A protein that grips single-stranded DNA offers a binder an awkward surface: a sheet of β-strands where oily and aromatic side chains lie among arginines and acids. A partner has to cover the greasy patches without burying charges that have nothing to pair with. The target here was the single-stranded DNA-binding protein from Nocardiaceae, and the binder an 81-residue helical miniprotein. All structures and effects described here came from calculation, and none was measured at the bench.

Target sequence: MYEAQCAVVGTVITNPVKRSTPTGDEVLSFRMASNARRQDRNTGEWTDGGTLYLTVTCWRRLVRGVGASLMKGDPIIAYGQLRTNEYTNRDGVERSDLEMRASAVGPDLARCNVAIHRTRTVAPEVPADEALTDDDRGAAEPPEDEPDHDRIGDDVREAVPA

Starting binder: SYDDDDDFDFSKMNEEEFEAFLEFLVDFIEEMEKQNGDDDDDFADFSYSFARTFGDMFGLDDEEFEEFLEEYEEERRERRS

A model of the two together, with the target as the first chain:
Amino acid sequence: MYEAQCAVVGTVITNPVKRSTPTGDEVLSFRMASNARRQDRNTGEWTDGGTLYLTVTCWRRLVRGVGASLMKGDPIIAYGQLRTNEYTNRDGVERSDLEMRASAVGPDLARCNVAIHRTRTVAPEVPADEALTDDDRGAAEPPEDEPDHDRIGDDVREAVPA
Amino acid sequence: SYDDDDDFDFSKMNEEEFEAFLEFLVDFIEEMEKQNGDDDDDFADFSYSFARTFGDMFGLDDEEFEEFLEEYEEERRERRS
């Protein structure tokens, strides 16, 4: 089974919308555009290299952060599983759209500054008897609570990592 | 894990589940239109792409999805009138 994972850098072009599905799952979606630029090798000038449009869909924990943080116009990096949705529109024309099921979305700090408000997750002490299961997507595993929380080295001697 | 058990299969939604899903999609799309200025052509295509994502998640085959789209368009027209 094949999965396409990629990162797309660009700009939010529609305000994110959040809803709960009938089964109670939260979902948030927005569109983004990624503008390619090409540089003329002789003059050094940049010209338009095309625009990639995609729909970004966020689930679960990502919904709250994106919904509280992003709006139309914001520069972002979105990372996740990419696919093509094909459909026939109301005029009978076959169309396709790129859709990403995001696993991470964040500001593109080459284009902005941000203040980070951490939603500190209580870092669970991982019980040794549960270690070994890896059914979490991509994230491999132990929740990394904070980037500057890297006193992790202090725990290395205590646990034999699973 | 979903994908592999319970034979979890939305392709046979009962009428109440279908109506709830239809209402969810219409509400979702209308909110996006409201927040984004009503560019009809772009949102018409976007809404179909978005509906396809959820139809696939619920296991609709192509004919079921086309029927769903007809119901979706009818509901949208009724809400606008």

At the outset, the binder's first helix lay along the target's Val17 to Pro22, while its second crossed the sheet from the target's Trp59 to Tyr87. Each design was compared with the template, meaning the best design up to that point.

Phe54Leu, in the second helix, was predicted to leave binding about the same. The phenylalanine had rested against the target's Val27 and Trp59, whereas leucine found no lasting partner. Those ring contacts seemed dispensable, but the template stayed as it was.

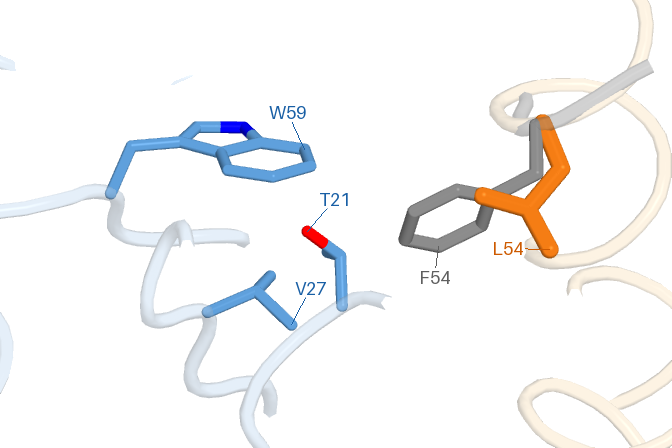
Phe54Leu near the target's Thr21, Val27 and Trp59, with the old side chain gray, the new one orange and target residues blue. In every panel, a dashed line is a polar contact in that particular model; some don't hold up in repeat predictions, and the text doesn't count them.

Phe28Thr with Asp45Ser was strongly disfavored by the calculation, which found no reliable placement for the binder. Phe28 had covered the target's Val17, Arg19 and Val27. Asp45 had formed a salt bridge with the target's Arg95 and a backbone hydrogen bond with its Tyr87. Losing either the ring or the charge could have been responsible.

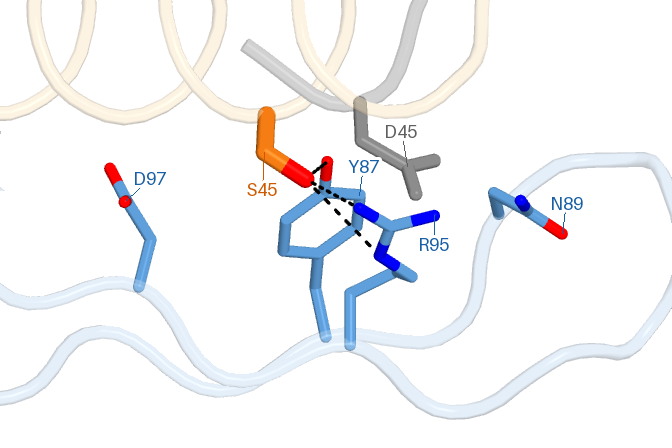
Asp45Ser with the target's Tyr87, Asn89, Arg95 and Asp97.

Glu31Tyr with Met57Thr was predicted to impair binding severely, again leaving no convincing complex. Glu31 had paired with the target's Arg19, and Met57 had leaned on its Trp59. Tyrosine carries no charge and threonine has little reach, so both were plausible culprits.

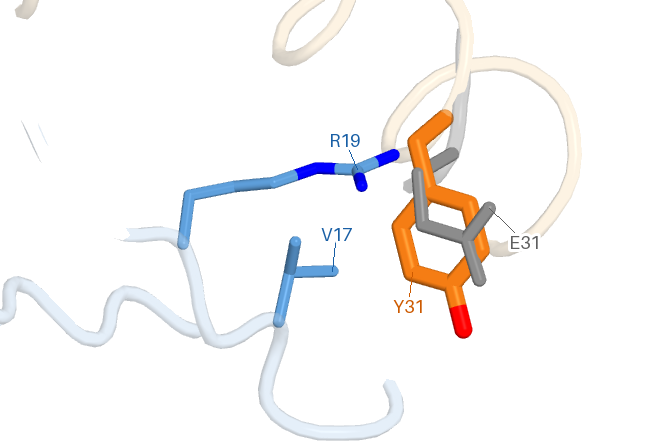
Glu31Tyr beside the target's Val17 and Arg19.

Phe28Thr with Ala44Glu was predicted to stabilize the complex, and this design became the template. Thr28 gave up the target's Val27 but still met Val17 and Arg19. Ala44 had only grazed the target's Arg90, while the longer glutamate hydrogen-bonded to Asn89 and, through a backbone bond, to Tyr87. The gain could not be assigned to either mutation, but with Thr28 tolerated here, suspicion for the earlier collapse shifted to Asp45Ser.

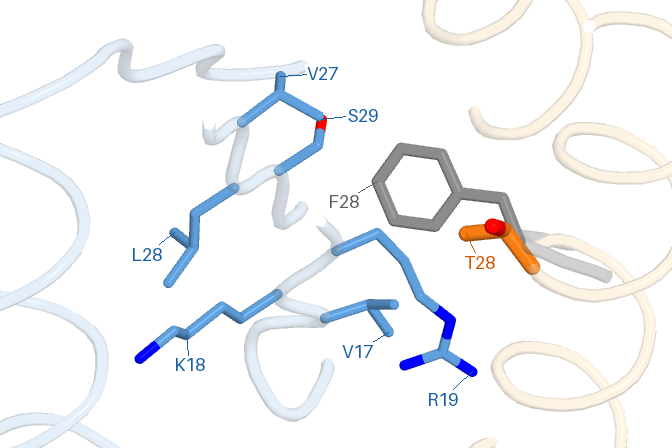
Phe28Thr among the target's Val17, Arg19, Val27 and Ser29.

Phe46Lys was predicted to destabilize the complex drastically. The ring had nestled among the target's Thr14, Ser29, Phe30, Arg31 and Thr55, and with lysine no dependable arrangement emerged. The swap probably both removed a broad packing surface and brought a positive charge close to Arg31.

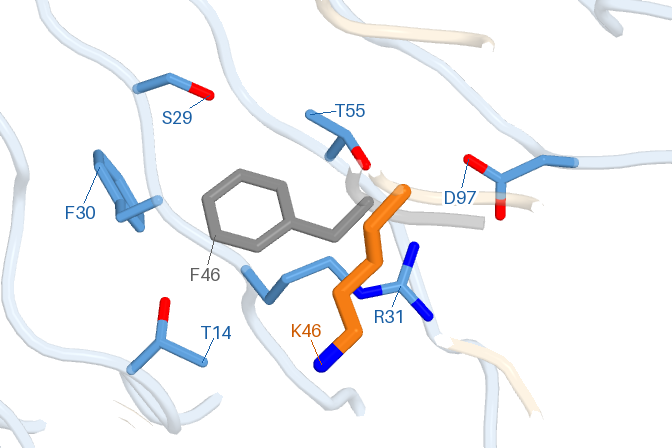
Phe46Lys surrounded by the target's Thr14, Ser29, Phe30, Arg31 and Thr55.

Asn36His with Asp56Glu made no appreciable difference to predicted binding and was not kept. At the end of the first helix, histidine only brushed the target's Thr14, which asparagine had lain against. In the second helix, glutamate preserved the aspartate's salt bridge with the target's Arg83, suggesting that either acid could serve.

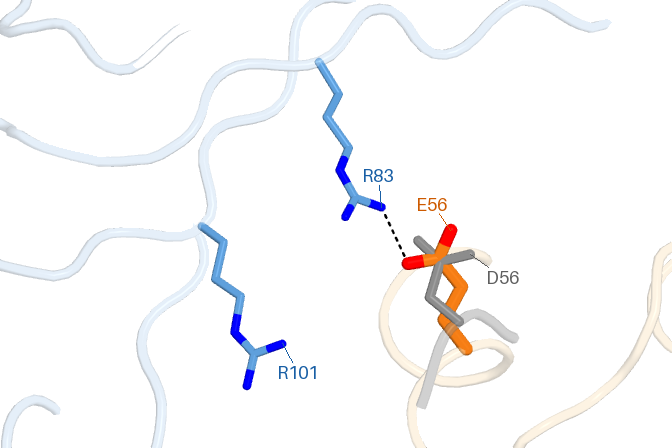
Asp56Glu near the target's Arg83 and Arg101.

Lys12Ala with Phe21Trp was favored by the calculation, and both entered the template. Binder loop position 12 had no lasting target contact in either form. In the first helix, Phe21 had hardly reached the target's Pro22, but the larger indole lay against both Thr21 and Pro22. Aromatic rings sit well on proline, making this an attractive explanation, although the two mutations were not separated.

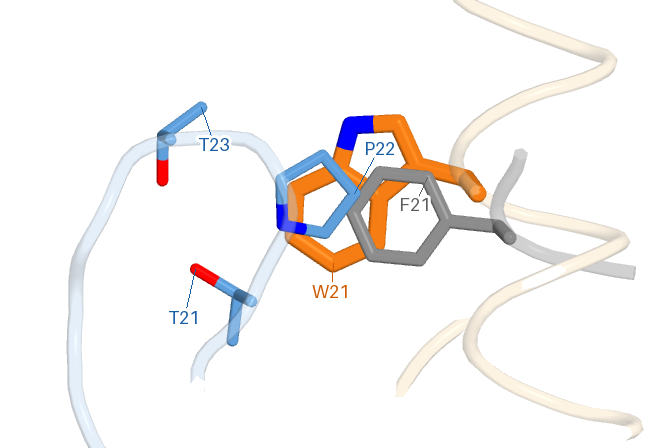
Phe21Trp next to the target's Thr21, Pro22 and Thr23.

Ser49Gly was predicted to impair binding and was dropped. From the middle of the second helix, the serine had touched the target's Thr55 and hydrogen-bonded to Asn85 and Asp97. Glycine made only glancing contacts. The missing hydroxyl likely mattered, as may glycine's tendency to loosen a helix.

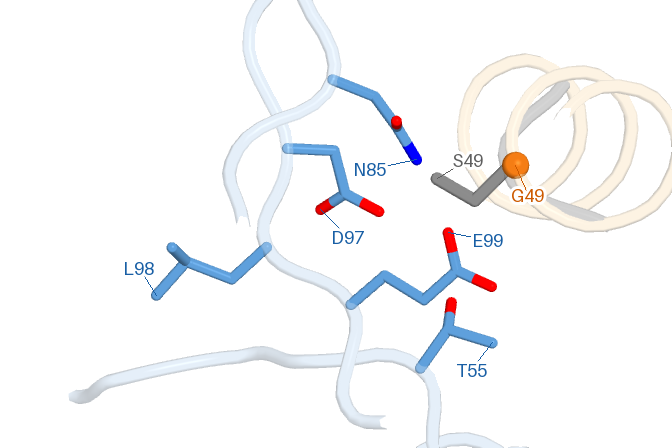
Ser49Gly facing the target's Thr55, Asn85, Asp97 and Glu99.

Asp45Gly with Ser49Gly was heavily disfavored, with no credible binding position remaining. Since Ser49Gly alone had done less damage, the further loss pointed to Asp45. Its bonds to the target's Tyr87 and Arg95 apparently outweighed its uncomfortable closeness to the target's Asp97, though a second glycine may also have weakened the helix.

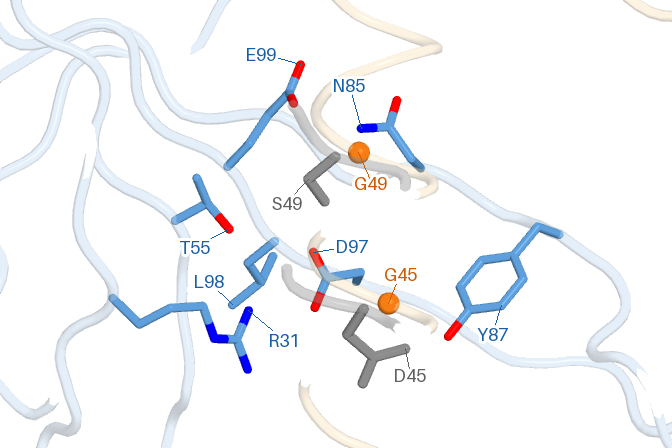
Asp45Gly and Ser49Gly with the target's Thr55, Asn85, Tyr87 and Asp97.

Phe54Met was predicted to improve binding and was carried forward. Both side chains lay against the target's Trp59, while farther off the salt bridge to the target's Arg19 passed from binder Asp27 to Glu31. Flexible methionine may have fitted the indole better than phenylalanine, or than leucine had in an earlier template, but the contacts did not settle why.

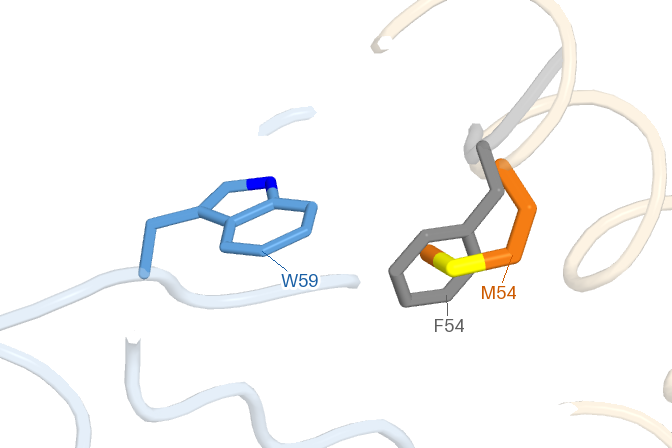
Phe54Met beside the target's Trp59, with the old binder laid onto the new pose.

Asp40Glu with Asp42Met left the predicted stability essentially unchanged, so the template stood. Binder loop position 40 stayed clear of the target. Early in the second helix, methionine traded the aspartate's salt bridge with the target's Arg31 for packing against Thr14 and Arg31, seemingly an even exchange.

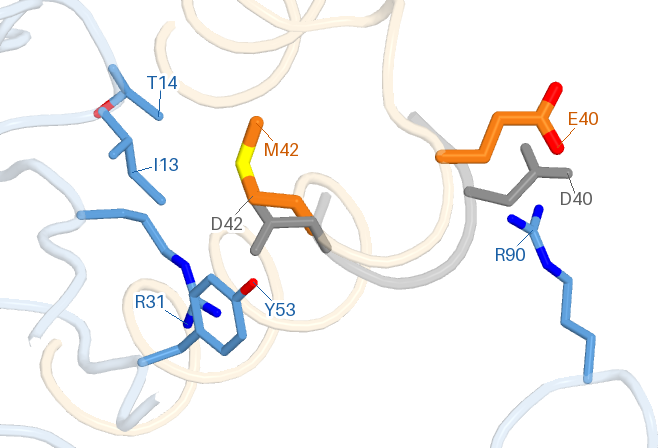
Asp42Met and Asp40Glu, with the target's Thr14, Arg31 and Tyr53.

Arg52Lys with Leu60Arg was predicted to weaken the complex greatly. Lysine touched the target's Asn85 just as arginine had, and binder loop position 60 made no lasting contact before or after. Elsewhere, binder Asp27 and Glu31 lost their bonds to the target's Arg19. Contacts at the mutated positions did not explain so large a penalty.

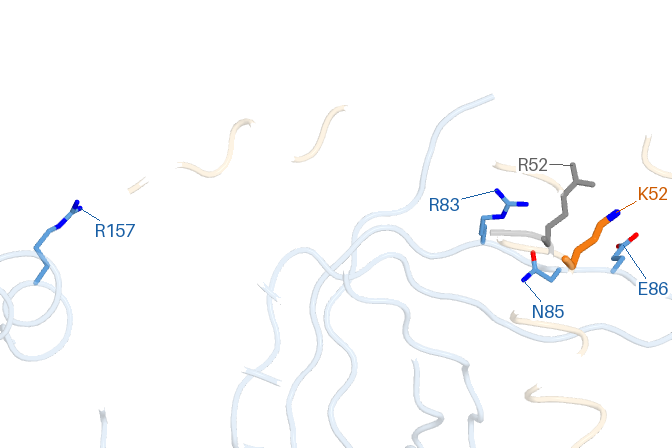
Arg52Lys near the target's Arg83, Asn85 and Glu86.

Trp21Val with Arg52Trp was disfavored by the calculation. The small valine let go of the target's Thr21 and scarcely reached Pro22. Trp52 left the target's Asn85 for Tyr87 and Thr88, hydrogen-bonding to the latter's backbone. The binder also shifted and lost bonds to the target's Arg19, so the new contacts may have cost more than they brought.

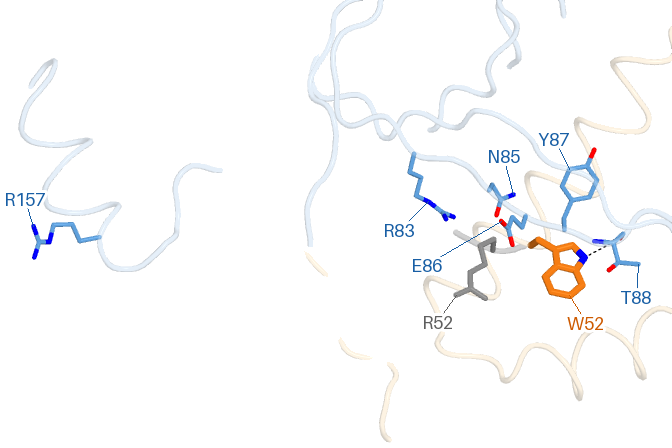
Arg52Trp with the target's Asn85, Glu86, Tyr87 and Thr88.

Trp21His with Asp39Gln was predicted to strengthen binding, giving a new template. Histidine kept a ring against the target's Pro22 but gave up Thr21, so tryptophan's full bulk appeared unnecessary. Binder loop position 39 lost a negative charge and remained out of steady contact, while binder Met57 gained the target's Asp25. These modest changes did not reveal which mutation helped.

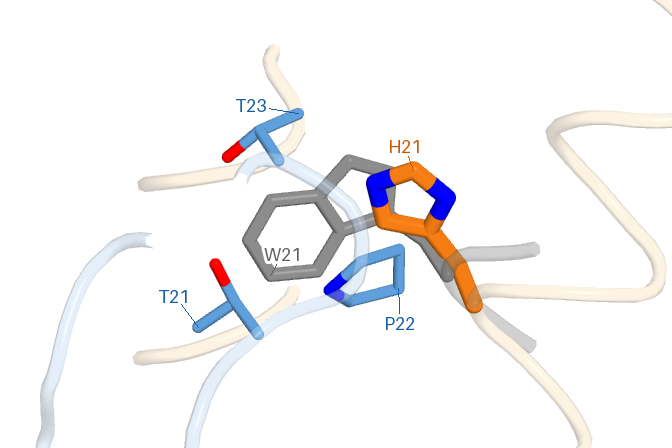
Trp21His beside the target's Thr21, Pro22 and Thr23.

Asp41Gly with Glu44Phe was predicted to impair binding sharply. Glycine abandoned Asp41's salt bridge with the target's Arg95. Phenylalanine could not reproduce Glu44's hydrogen bond to the target's Asn89 and only skimmed Tyr87. The binder moved, and its Asp42 and Asp45 lost bonds too, suggesting that these acids held the start of the second helix in place together.

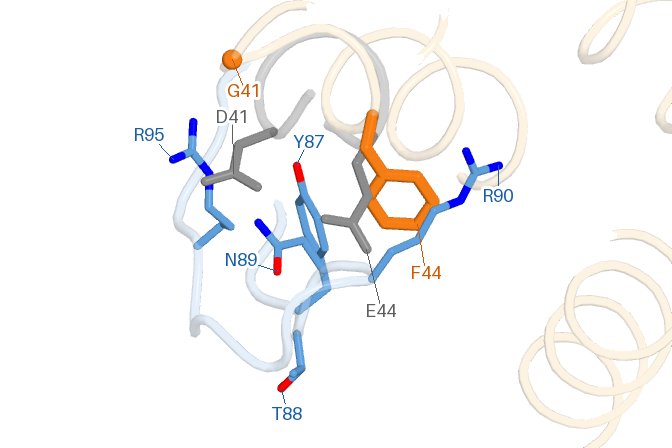
Glu44Phe and Asp41Gly near the target's Tyr87, Asn89, Arg90 and Arg95.

The best design overall carried Lys12Ala, Phe21His, Phe28Thr, Asp39Gln, Ala44Glu and Phe54Met. It was predicted to bind far better than the starting binder, with a confidently modelled interface.

Final binder: SYDDDDDFDFSAMNEEEFEAHLEFLVDTIEEMEKQNGDQDDDFEDFSYSFARTMGDMFGLDDEEFEEFLEEYEEERRERRS

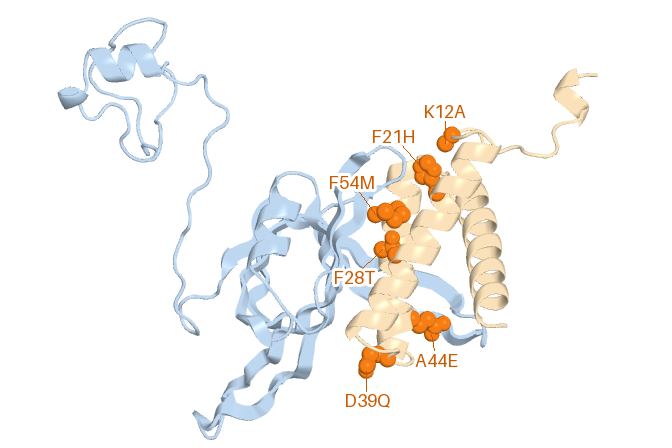
The final complex, with the target pale blue, the binder pale orange and side chains that differ from the start as orange spheres.

For this target, the predictions favored a second helix combining polar anchors with well-placed packing. The clearest preferences were binder Phe46 over the target's Ser29, Arg31 and Thr55, the Ser49 hydroxyl near the target's Asn85 and Asp97, and Met54 against the target's Trp59. Paired mutations also supported acids at binder positions 41, 44 and especially 45, facing the target's Tyr87, Asn89 and Arg95. Either acid served at binder position 56, opposite the target's Arg83.

On the first helix, the favored designs had a ring at position 21 against the target's Pro22 and acids near its Arg19, while position 28 could be small. The calculations argued against lysine at binder position 46, glycine at 49 and stripping the acidic cluster. Less certainly, they warned against replacing binder Glu31, Arg52, Met57 or Leu60, each changed only in disfavored pairs.